Designing a nanobody against a hydroxyacylglutathione hydrolase C-terminal domain

The surface this binder covers combines a helix near the start of the target chain with two helices near its end and the loop joining those two. The target is a hydroxyacylglutathione hydrolase C-terminal domain-containing protein from Enterobacteriaceae, and the binder is a 114-residue nanobody (VHH). All structures and binding effects described here are predicted by computation, not measured.

Target sequence: SGGCGRLFEGTPSQMYQSLMKINSLPDDTLICCAHEYTLAIIKFALSILPHDSFINEYYRKVKELRVKKQMTLPVILKNERKINLFLRTEDIDLINEINKETILQQPEARFAWLRSKKDTF

Starting binder: QVQLQESGGGLVQAGGSLRLSCAASGSISSANEVGWYRQAPGKQREFVAISVGRYPFYAGSVKGRFTISRDNAKNTVYLQMNSLEPEDTAVYYCNVVIGKQQYWGQGTQVTVSA

This is the structural model for those sequences.
Amino acid sequence: SGGCGRLFEGTPSQMYQSLMKINSLPDDTLICCAHEYTLAIIKFALSILPHDSFINEYYRKVKELRVKKQMTLPVILKNERKINLFLRTEDIDLINEINKETILQQPEARFAWLRSKKDTF
Amino acid sequence: QVQLQESGGGLVQAGGSLRLSCAASGSISSANEVGWYRQAPGKQREFVAISVGRYPFYAGSVKGRFTISRDNAKNTVYLQMNSLEPEDTAVYYCNVVIGKQQYWGQGTQVTVSA
């Protein structure tokens, strides 16, 4: 958990490698990150996929927890894969959104595209 | 229309180095992606190295040995290949993506002898 914010401090290649290691873990793996990391990831994801139903519902849930001054629940990896676009580089919805601007054949290129968008968000 | 021309291929002994160049007929400063792919006889074309923005990514088989770079002023993309192995023998293709358009070079042969 101590490395969630640090995922965005390294190069895109370092970040990609770290996330691919995490992605290889079981679905029920607990991802324990600070509220600000989770919220930042969700807000960024919605800036790219504003109509994604899972992300929107998850965002509403997180906002409700903050109004009640409750800690965000740990995210299981199964759900992290849906809200964290850096884990969705092979997903058709993301690919279609990227294709409105450019065509990137490799998931690594789509990952770098996301990182570039995040860096200027 | 952007035309790409690779150069710098050739025959080299294992352990040696080569530097491939890809000269573009127009500006590549606005390119979303530049990259190198390769195709060995009887195999499918495979990703070698790409640069998206300023960030490079490498195939696992070449990581630490190959370096992609570009010089926007010269409209040229480079691939520095060190510690070459016979398995690196292939035709190497330059690829540039500008907007929704992909451009490919004709390829340059790299042959690594044991």
């Amino acid at each position: 958990s101590g490395g969630c914010g640090r995922l965005f401090e390294g190069t895109p290649s370092q970040m990609y490698q770290s996330l691919m290691k995490i992605n290889s873990l079981p679905d029920d793996t607990l991802i324990c990150c600070a509220h600000e990391y989770t919220l930042a990831i969700i807000k960024f994801a919605l800036s790219i996929l504003p109509h994604d139903s899972f992300i929107n519902e998850y965002y509403r849930k997180v906002k409700e927890l903050r109004v009640k001054k409750q800690m965000t629940l740990p995210v299981i990896l199964k759900n992290e894969r849906k809200i964290n676009l850096f884990l969705r580089t092979e997903d058709i919805d993301l690919i279609n959104e990227i294709n409105k601007e450019t065509i990137l054949q490799q998931p690594e290129a789509r990952f770098a595209w996301l990182r570039s968008k995040k860096d200027t968000f | 229309q952007v035309q790409l021309q690779e150069s710098g291929g050739g025959l080299v002994q294992a352990g040696g180095s080569l530097r491939l160049s890809c000269a573009a007929s127009g500006s590549i400063s606005s390119a979303n992606e530049v990259g190198w792919y390769r195709q060995a006889p009887g195999k499918q074309r495979e990703f070698v190295a790409i640069s998206v923005g300023r960030y490079p990514f490498y195939a696992g088989s070449v990581k630490g040995r190959f370096t992609i770079s570009r010089d926007n002023a010269k409209n040229t993309v480079y691939l520095q290949m060190n510690s070459l192995e016979p398995e690196d023998t292939a035709v190497y293709y330059c690829n540039v993506v500008i907007g929704k358009q992909q451009y490919w070079g004709q390829g340059t042969q790299v042959t690594v002898s044991a």

Residues are numbered sequentially along each chain, not by an antibody scheme. Every mutation is in the binder, and each mutant is made from and compared with the parent sequence, meaning the best design so far.

1. If we swap in Asn95→Arg, in CDR3, does the binder hold onto the target any differently? The starting design has no reliable placement, so Asn95 has no assignable contacts. Yes, it is predicted to hold on better, and this mutant becomes the parent sequence. Arg95 grazes the target's Ile103 and Gln105. A longer side chain may help reach that loop, though such light contacts hardly explain the gain.

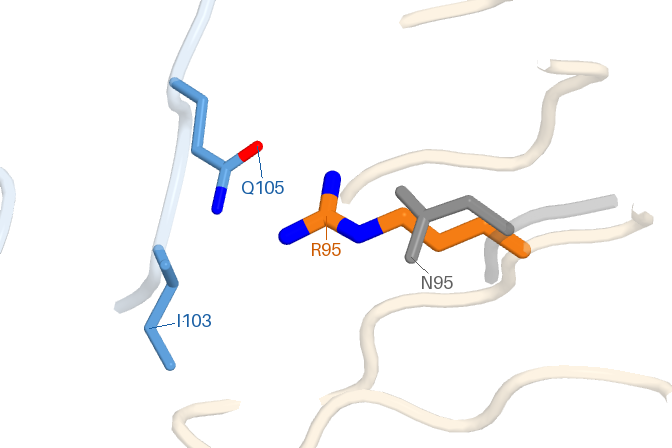
Asn95→Arg beside target Ile103 and Gln105, with the old side chain gray, the new one orange and target residues blue, as in all close-ups. Throughout, dashed lines are the polar contacts of just the one model drawn; the discussion ignores those that don't recur across predictions.

2. By your best estimate, does Glu33→Gln + Tyr55→Gly strengthen, weaken or preserve binding? Glu33, in CDR1, brushes the target's Leu104 and Ala109; Tyr55, in CDR2, rests against Pro12, Ala112 and Arg115 and hydrogen-bonds to Asp119. It weakens binding greatly, by this estimate, and is dropped. The model cannot place the mutant reliably. Losing the whole tyrosine side chain is a plausible cause, but the lost charge at 33 may also matter.

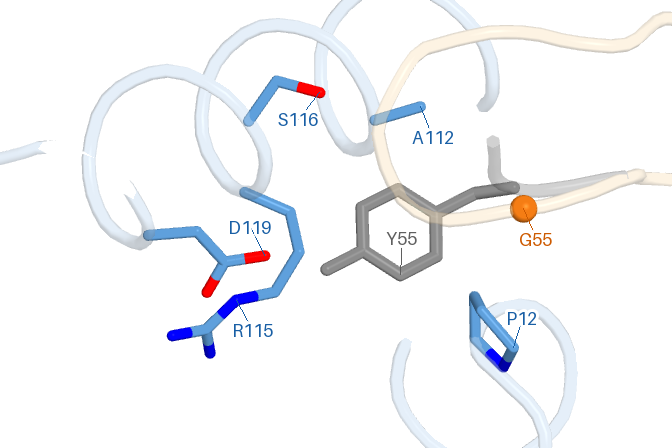
Tyr55→Gly laid onto the earlier design's pose, with target Pro12, Ala112, Arg115, Ser116 and Asp119.

3. Would you expect Arg95→Lys + Val97→Arg to loosen the binder's hold? Both lie in CDR3, with Arg95 skimming the target's Ile103 and Gln105, and Val97 its Thr102 and Ile103. Yes, the predicted hold loosens sharply, and the parent sequence stays. No dependable binding position emerges. Arginine may be too long and charged for valine's place, although the two mutations cannot be judged separately.

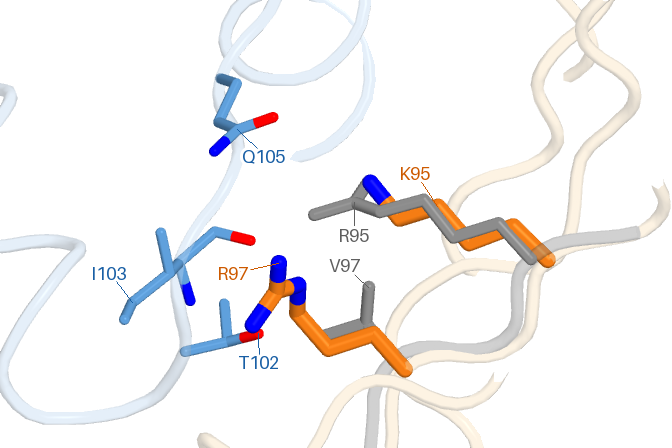
Arg95→Lys + Val97→Arg, with target Thr102, Ile103 and Gln105.

4. How does Asn32→Asp + Arg95→Asn fare against the parent sequence? Asn32, in CDR1, lies against the target's Thr102 and hydrogen-bonds to it, while Arg95 lightly meets Ile103 and Gln105. It fares far worse in the prediction and is set aside. Its placement becomes uncertain. Restoring Asn95 undoes the first gain, which could be enough, so this says little about aspartate at 32.

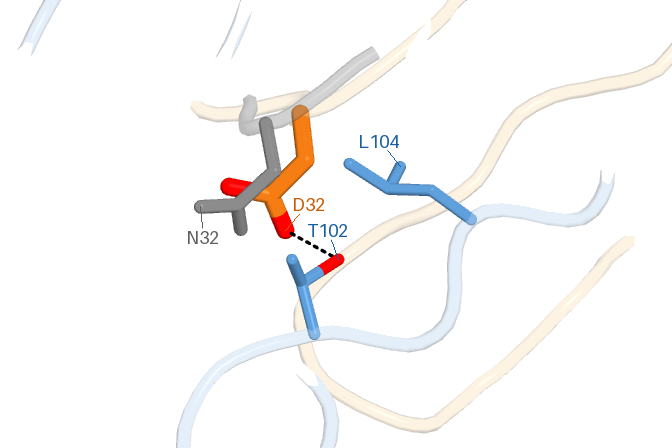
Asn32→Asp, with target Thr102 and Leu104.

5. What is your call on Arg95→Asn + Gln102→Glu: keep, cut or indifferent? These CDR3 residues both sit at the edge of the target's Gln105, and Arg95 also grazes Ile103. Cut; predicted binding worsens greatly. The model finds no convincing arrangement. As in the starting design, asparagine at 95 goes with an unsettled binder, and the added negative charge evidently does not rescue it.

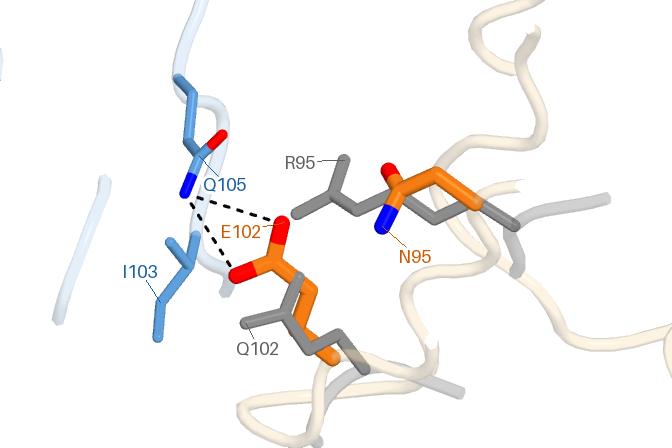
Arg95→Asn + Gln102→Glu, with target Ile103 and Gln105.

6. Does swapping in Tyr55→Ile change the binder's hold? Tyr55 covers the target's Pro12, Ala112 and Arg115, and hydrogen-bonds to Asp119. Not really; the predicted hold is about the same, and the parent sequence stays. Ile55 keeps the packing but loses the hydrogen bond, while the binder's Phe57 gains contact with target Tyr16. Nonpolar bulk at 55 therefore seems more important than the hydroxyl group.

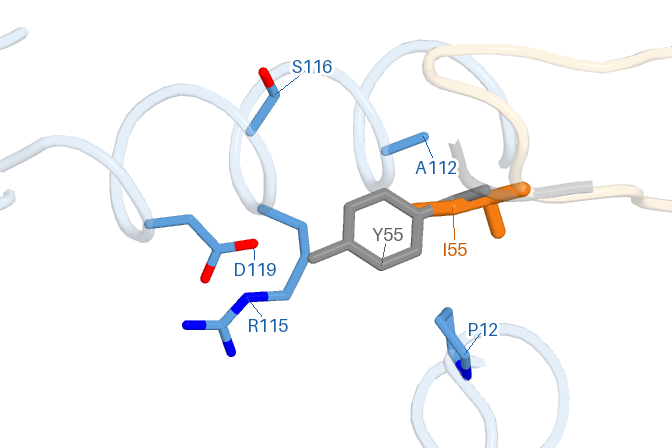
Tyr55→Ile, with target Pro12, Ala112, Arg115, Ser116 and Asp119.

7. Would you estimate that Arg54→Ala strengthens, weakens or preserves binding? Arg54, in CDR2, forms a salt bridge with the target's Asp119. It roughly preserves binding, by this estimate, and the parent sequence keeps its arginine. Ala54 makes no lasting contact with the target. Salt bridges exposed to water often contribute little, because both partners are well hydrated when apart, and that may be the case here.

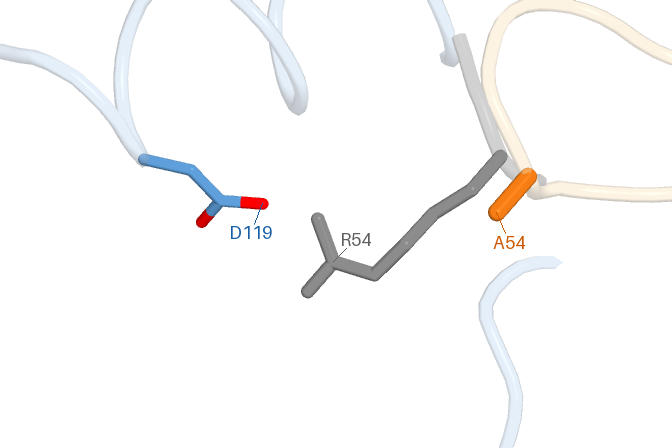
Arg54→Ala, with target Asp119.

8. Would you expect Tyr55→Leu + Lys100→Glu to loosen the hold? Tyr55 lies on the target's Pro12, Ala112 and Arg115 and bonds to Asp119; the binder's Lys100, in CDR3, leans on the target's own Lys100. Yes, the modelled hold loosens severely, and both mutations are discarded. The mutant has no trustworthy placement. Since isoleucine is tolerated at 55, suspicion falls on the charge reversal, though leucine's different shape is not cleared.

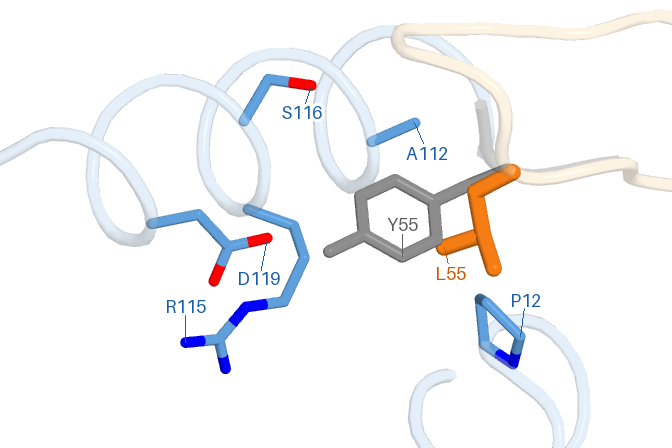
Tyr55→Leu laid onto the earlier design's pose, with target Pro12, Ala112, Arg115, Ser116 and Asp119.

9. How does Tyr55→Gly + Val97→Leu compare with the parent sequence? Tyr55 contacts the target's Pro12, Ala112, Arg115 and Asp119, while Val97 just reaches Thr102 and Ile103. It is predicted to fare far worse and is not carried forward. The model cannot settle on a position for it. Both Gly55 mutants behave this way, suggesting that the site needs a side chain, but each carries a second mutation that could be responsible.

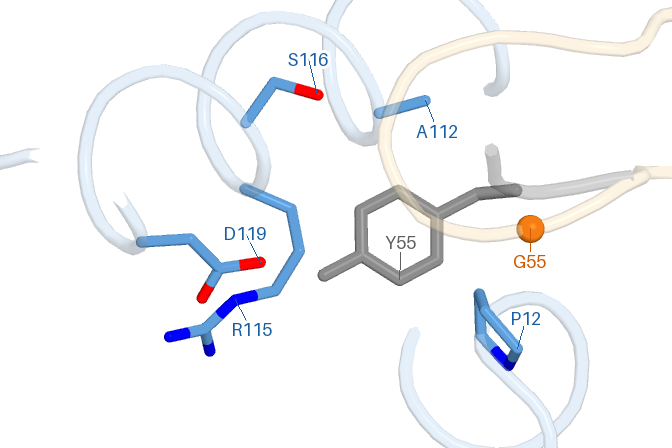
Tyr55→Gly laid onto the earlier design's pose, with target Pro12, Ala112, Arg115, Ser116 and Asp119.

10. Keep, cut or indifferent on Phe57→Met? Phe57, in CDR2, nestles among the target's Pro12, Ser13, Glu108, Phe111 and Ala112. Keep; predicted binding improves greatly, making this the parent sequence. Met57 retains those neighbours and adds Tyr16. Elsewhere, the binder's Tyr58 gains a backbone hydrogen bond to target Ser13 and Tyr55 settles against Asp119, while Ile50 leaves Gln106. Flexible methionine probably fits between the helices better than a rigid ring, letting CDR2 seat more snugly.

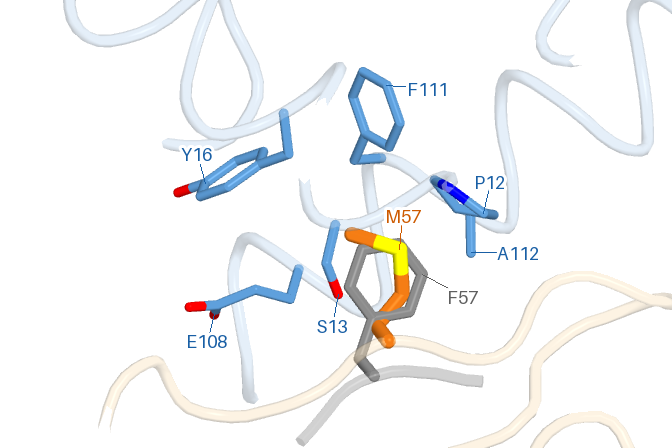
Phe57→Met, with target Pro12, Ser13, Tyr16, Glu108, Phe111 and Ala112.

11. With Tyr58→Gly + Gln102→Tyr swapped in, does the binder hold on any differently? Tyr58, in CDR2, bonds to the target's Ser13 through its backbone, and Gln102 only grazes Gln105. Yes, it is predicted to hold on better, and both mutations join the parent sequence. Gly58 keeps the backbone bond, which needs no side chain. Tyr102 lies against the target's Ile103 and Gln105, hydrogen-bonding to the former's backbone and to the latter. The binder's Arg95 now bonds to Gln105, and its Lys100 trades contact with target Lys100 for a bond to the Asn99 backbone. A ring with a hydroxyl seems to suit this partly polar loop, though Gly58 may share the credit.

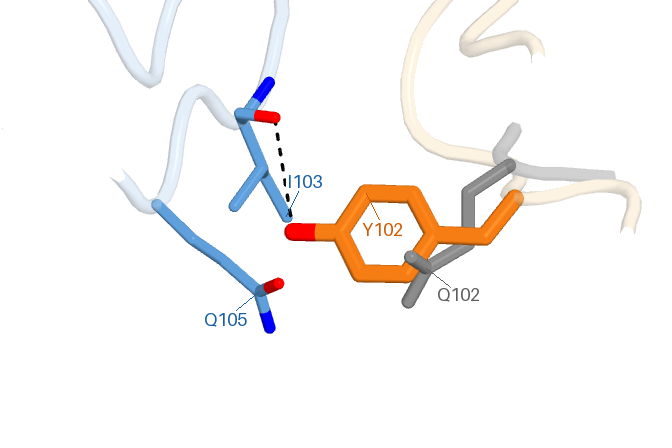
Gln102→Tyr, with target Ile103 and Gln105.

12. What is your best estimate for Arg95→Leu: stronger, weaker or preserved binding? Arg95 now hydrogen-bonds to the target's Gln105. Binding is about preserved, by this estimate, and the parent sequence stands. Leu95 has no persistent target contact, and the binder's Tyr102 also loses its bond to Gln105, while its framework Tyr37 gains one to Gln106. Arginine's charge thus appears dispensable at this stage; its earlier advantage over asparagine may reflect local shape instead.

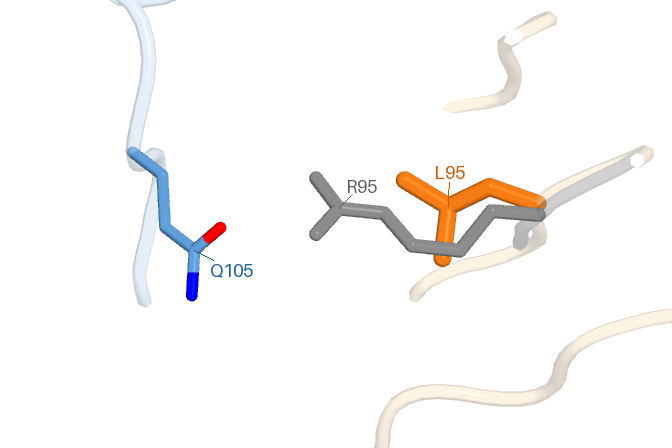
Arg95→Leu, with target Gln105.

13. Would you expect Lys100→Asp to loosen the hold? The binder's Lys100 hydrogen-bonds to the backbone of target Asn99 and rests on Ile103. Yes, the computed hold loosens drastically, so lysine stays. No credible placement remains. Aspartate is short and cannot donate a side-chain hydrogen bond to a backbone carbonyl, and the target's nearby Glu101 may repel it. This also strengthens the suspicion about glutamate in mutant 8.

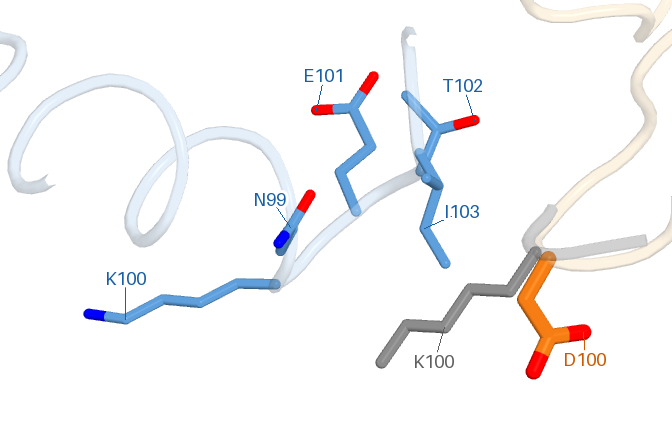
Lys100→Asp laid onto the earlier design's pose, with target Asn99, Lys100, Glu101, Thr102 and Ile103.

14. How does Asn32→Ser + Gly53→Phe fare? Asn32 sits against the target's Thr102, and Gly53, in CDR2, brushes Ser116. It is predicted to fare worse than the parent sequence and is dropped. Ser32 keeps the Thr102 contact and adds a hydrogen bond, while Phe53 only skims Glu101, Trp113 and Ser116. The binder's Lys100 regains contact with target Lys100, but Arg54 loses its salt bridge and Tyr102 lets go of Ile103. The added ring may nudge the binder out of position, though serine's part is not isolated.

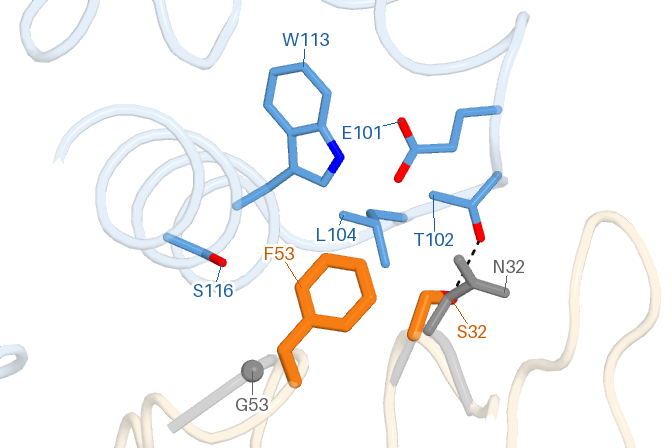
Asn32→Ser + Gly53→Phe, with target Glu101, Thr102, Leu104, Trp113 and Ser116.

15. What call would you make on Glu33→Tyr: keep, cut or indifferent? Glu33 makes only glancing contact with the target's Leu104 and Ala109. Cut; predicted binding worsens greatly. Tyr33 presses on both residues and hydrogen-bonds to Gln106, but the binder's Tyr102 loses its packing and backbone bond at Ile103, as well as its bond to Gln105. The local gains seem to come at the expense of CDR3's more valuable grip on the loop.

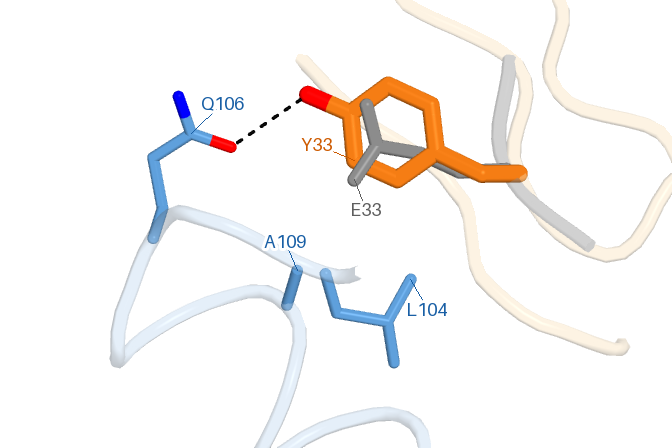
Glu33→Tyr, with target Leu104, Gln106 and Ala109.

16. If we swap in Val52→Gln, is the hold any different? Val52, in CDR2, is tucked against the target's Ala109, Ala112 and Trp113. Yes, the binder is predicted to lose much of its hold, and valine is retained. The mutant cannot be positioned with any certainty. This nonpolar face of the helix probably suits a compact hydrophobic residue, whereas a longer amide would shed water without finding good hydrogen-bond partners.

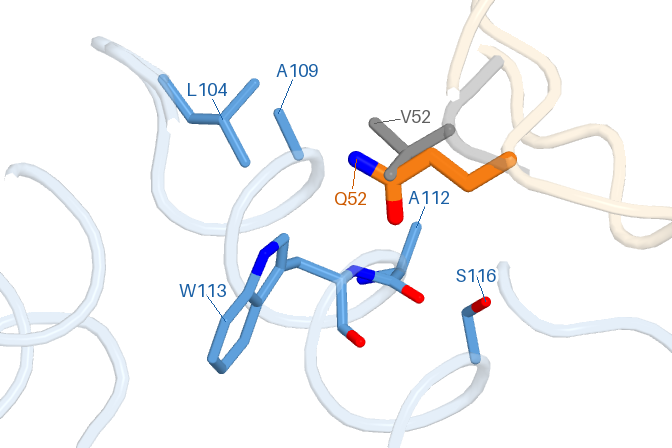
Val52→Gln, with target Leu104, Ala109, Ala112, Trp113 and Ser116.

17. Do you estimate that Glu33→Lys strengthens, weakens or preserves binding? Glu33 lies at the fringe of the target's Leu104 and Ala109. It weakens binding greatly, by this estimate, and the parent sequence is unchanged. The binding position becomes ill-defined. Every replacement tried at 33 removes the negative charge, so that charge may matter, perhaps within the binder itself; glutamate's faint target contacts do not explain the sensitivity.

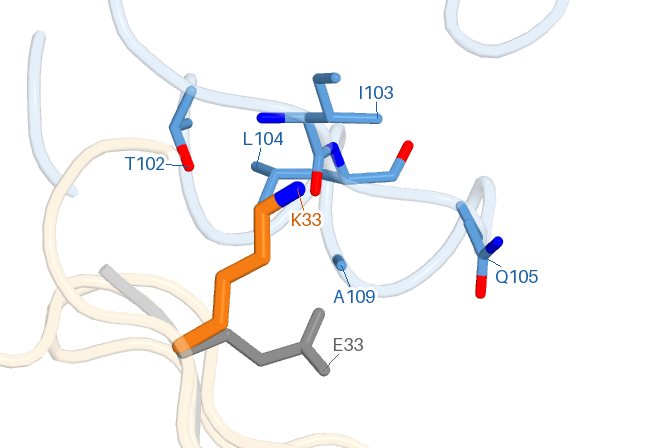
Glu33→Lys laid onto the earlier design's pose, with target Thr102, Ile103, Leu104, Gln105 and Ala109.

18. Would you expect Asn32→Leu to loosen the hold? Asn32 rests against the target's Thr102. Yes, the predicted hold loosens, and asparagine stays. Leu32 still meets Thr102, and the binder's Ile50 and Lys100 gain contact with Glu108 and Thr102 respectively, but Met57 slips off Ala112. A small shift of the binder may be responsible, although these contacts give no clear reason for the loss.

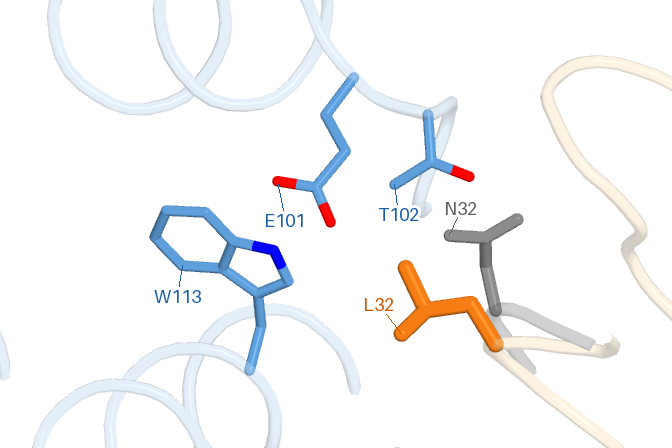
Asn32→Leu, with target Glu101, Thr102 and Trp113.

The best design overall is mutant 11, carrying Asn95→Arg + Phe57→Met + Tyr58→Gly + Gln102→Tyr. It is predicted to bind far better than the starting design, and its interface is modelled with confidence.

Final binder: QVQLQESGGGLVQAGGSLRLSCAASGSISSANEVGWYRQAPGKQREFVAISVGRYPMGAGSVKGRFTISRDNAKNTVYLQMNSLEPEDTAVYYCRVVIGKQYYWGQGTQVTVSA

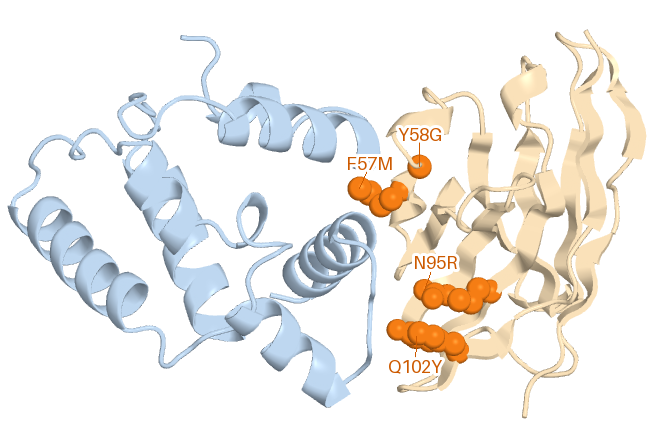
The whole final complex, with the target pale blue, the binder pale orange and side chains that differ from the start as orange spheres.

On the target's helices, the predictions favor nonpolar packing from CDR2. Binder position 52 suits a compact valine against Ala109, Ala112 and Trp113. Position 55 accepts tyrosine or isoleucine over Pro12, Ala112 and Arg115, and position 57 prefers methionine to phenylalanine among Pro12, Tyr16 and Phe111. The backbone at 58 bonds to Ser13, while the binder's Ile50 and framework Phe47 add contacts around Gln106, Glu108 and Ala109.

Along the target's stretch from Asn99 to Gln105, the predictions favor side chains that can both pack and hydrogen-bond: lysine at binder position 100, tyrosine at 102 (tested only with Gly58) and asparagine at 32. The backbone of the binder's Gly99 adds a bond to Thr102. Position 95 tolerates arginine or leucine, and the side-chain bonds to target Asp119 appear individually dispensable.

The predictions disfavor glutamine at binder position 52, an acid at 100, asparagine at 95, leucine at 32 and replacing Glu33, however slight its contacts look. With less certainty, since these come only from paired mutations, they also argue against glycine at 55 and larger side chains at 53 or 97.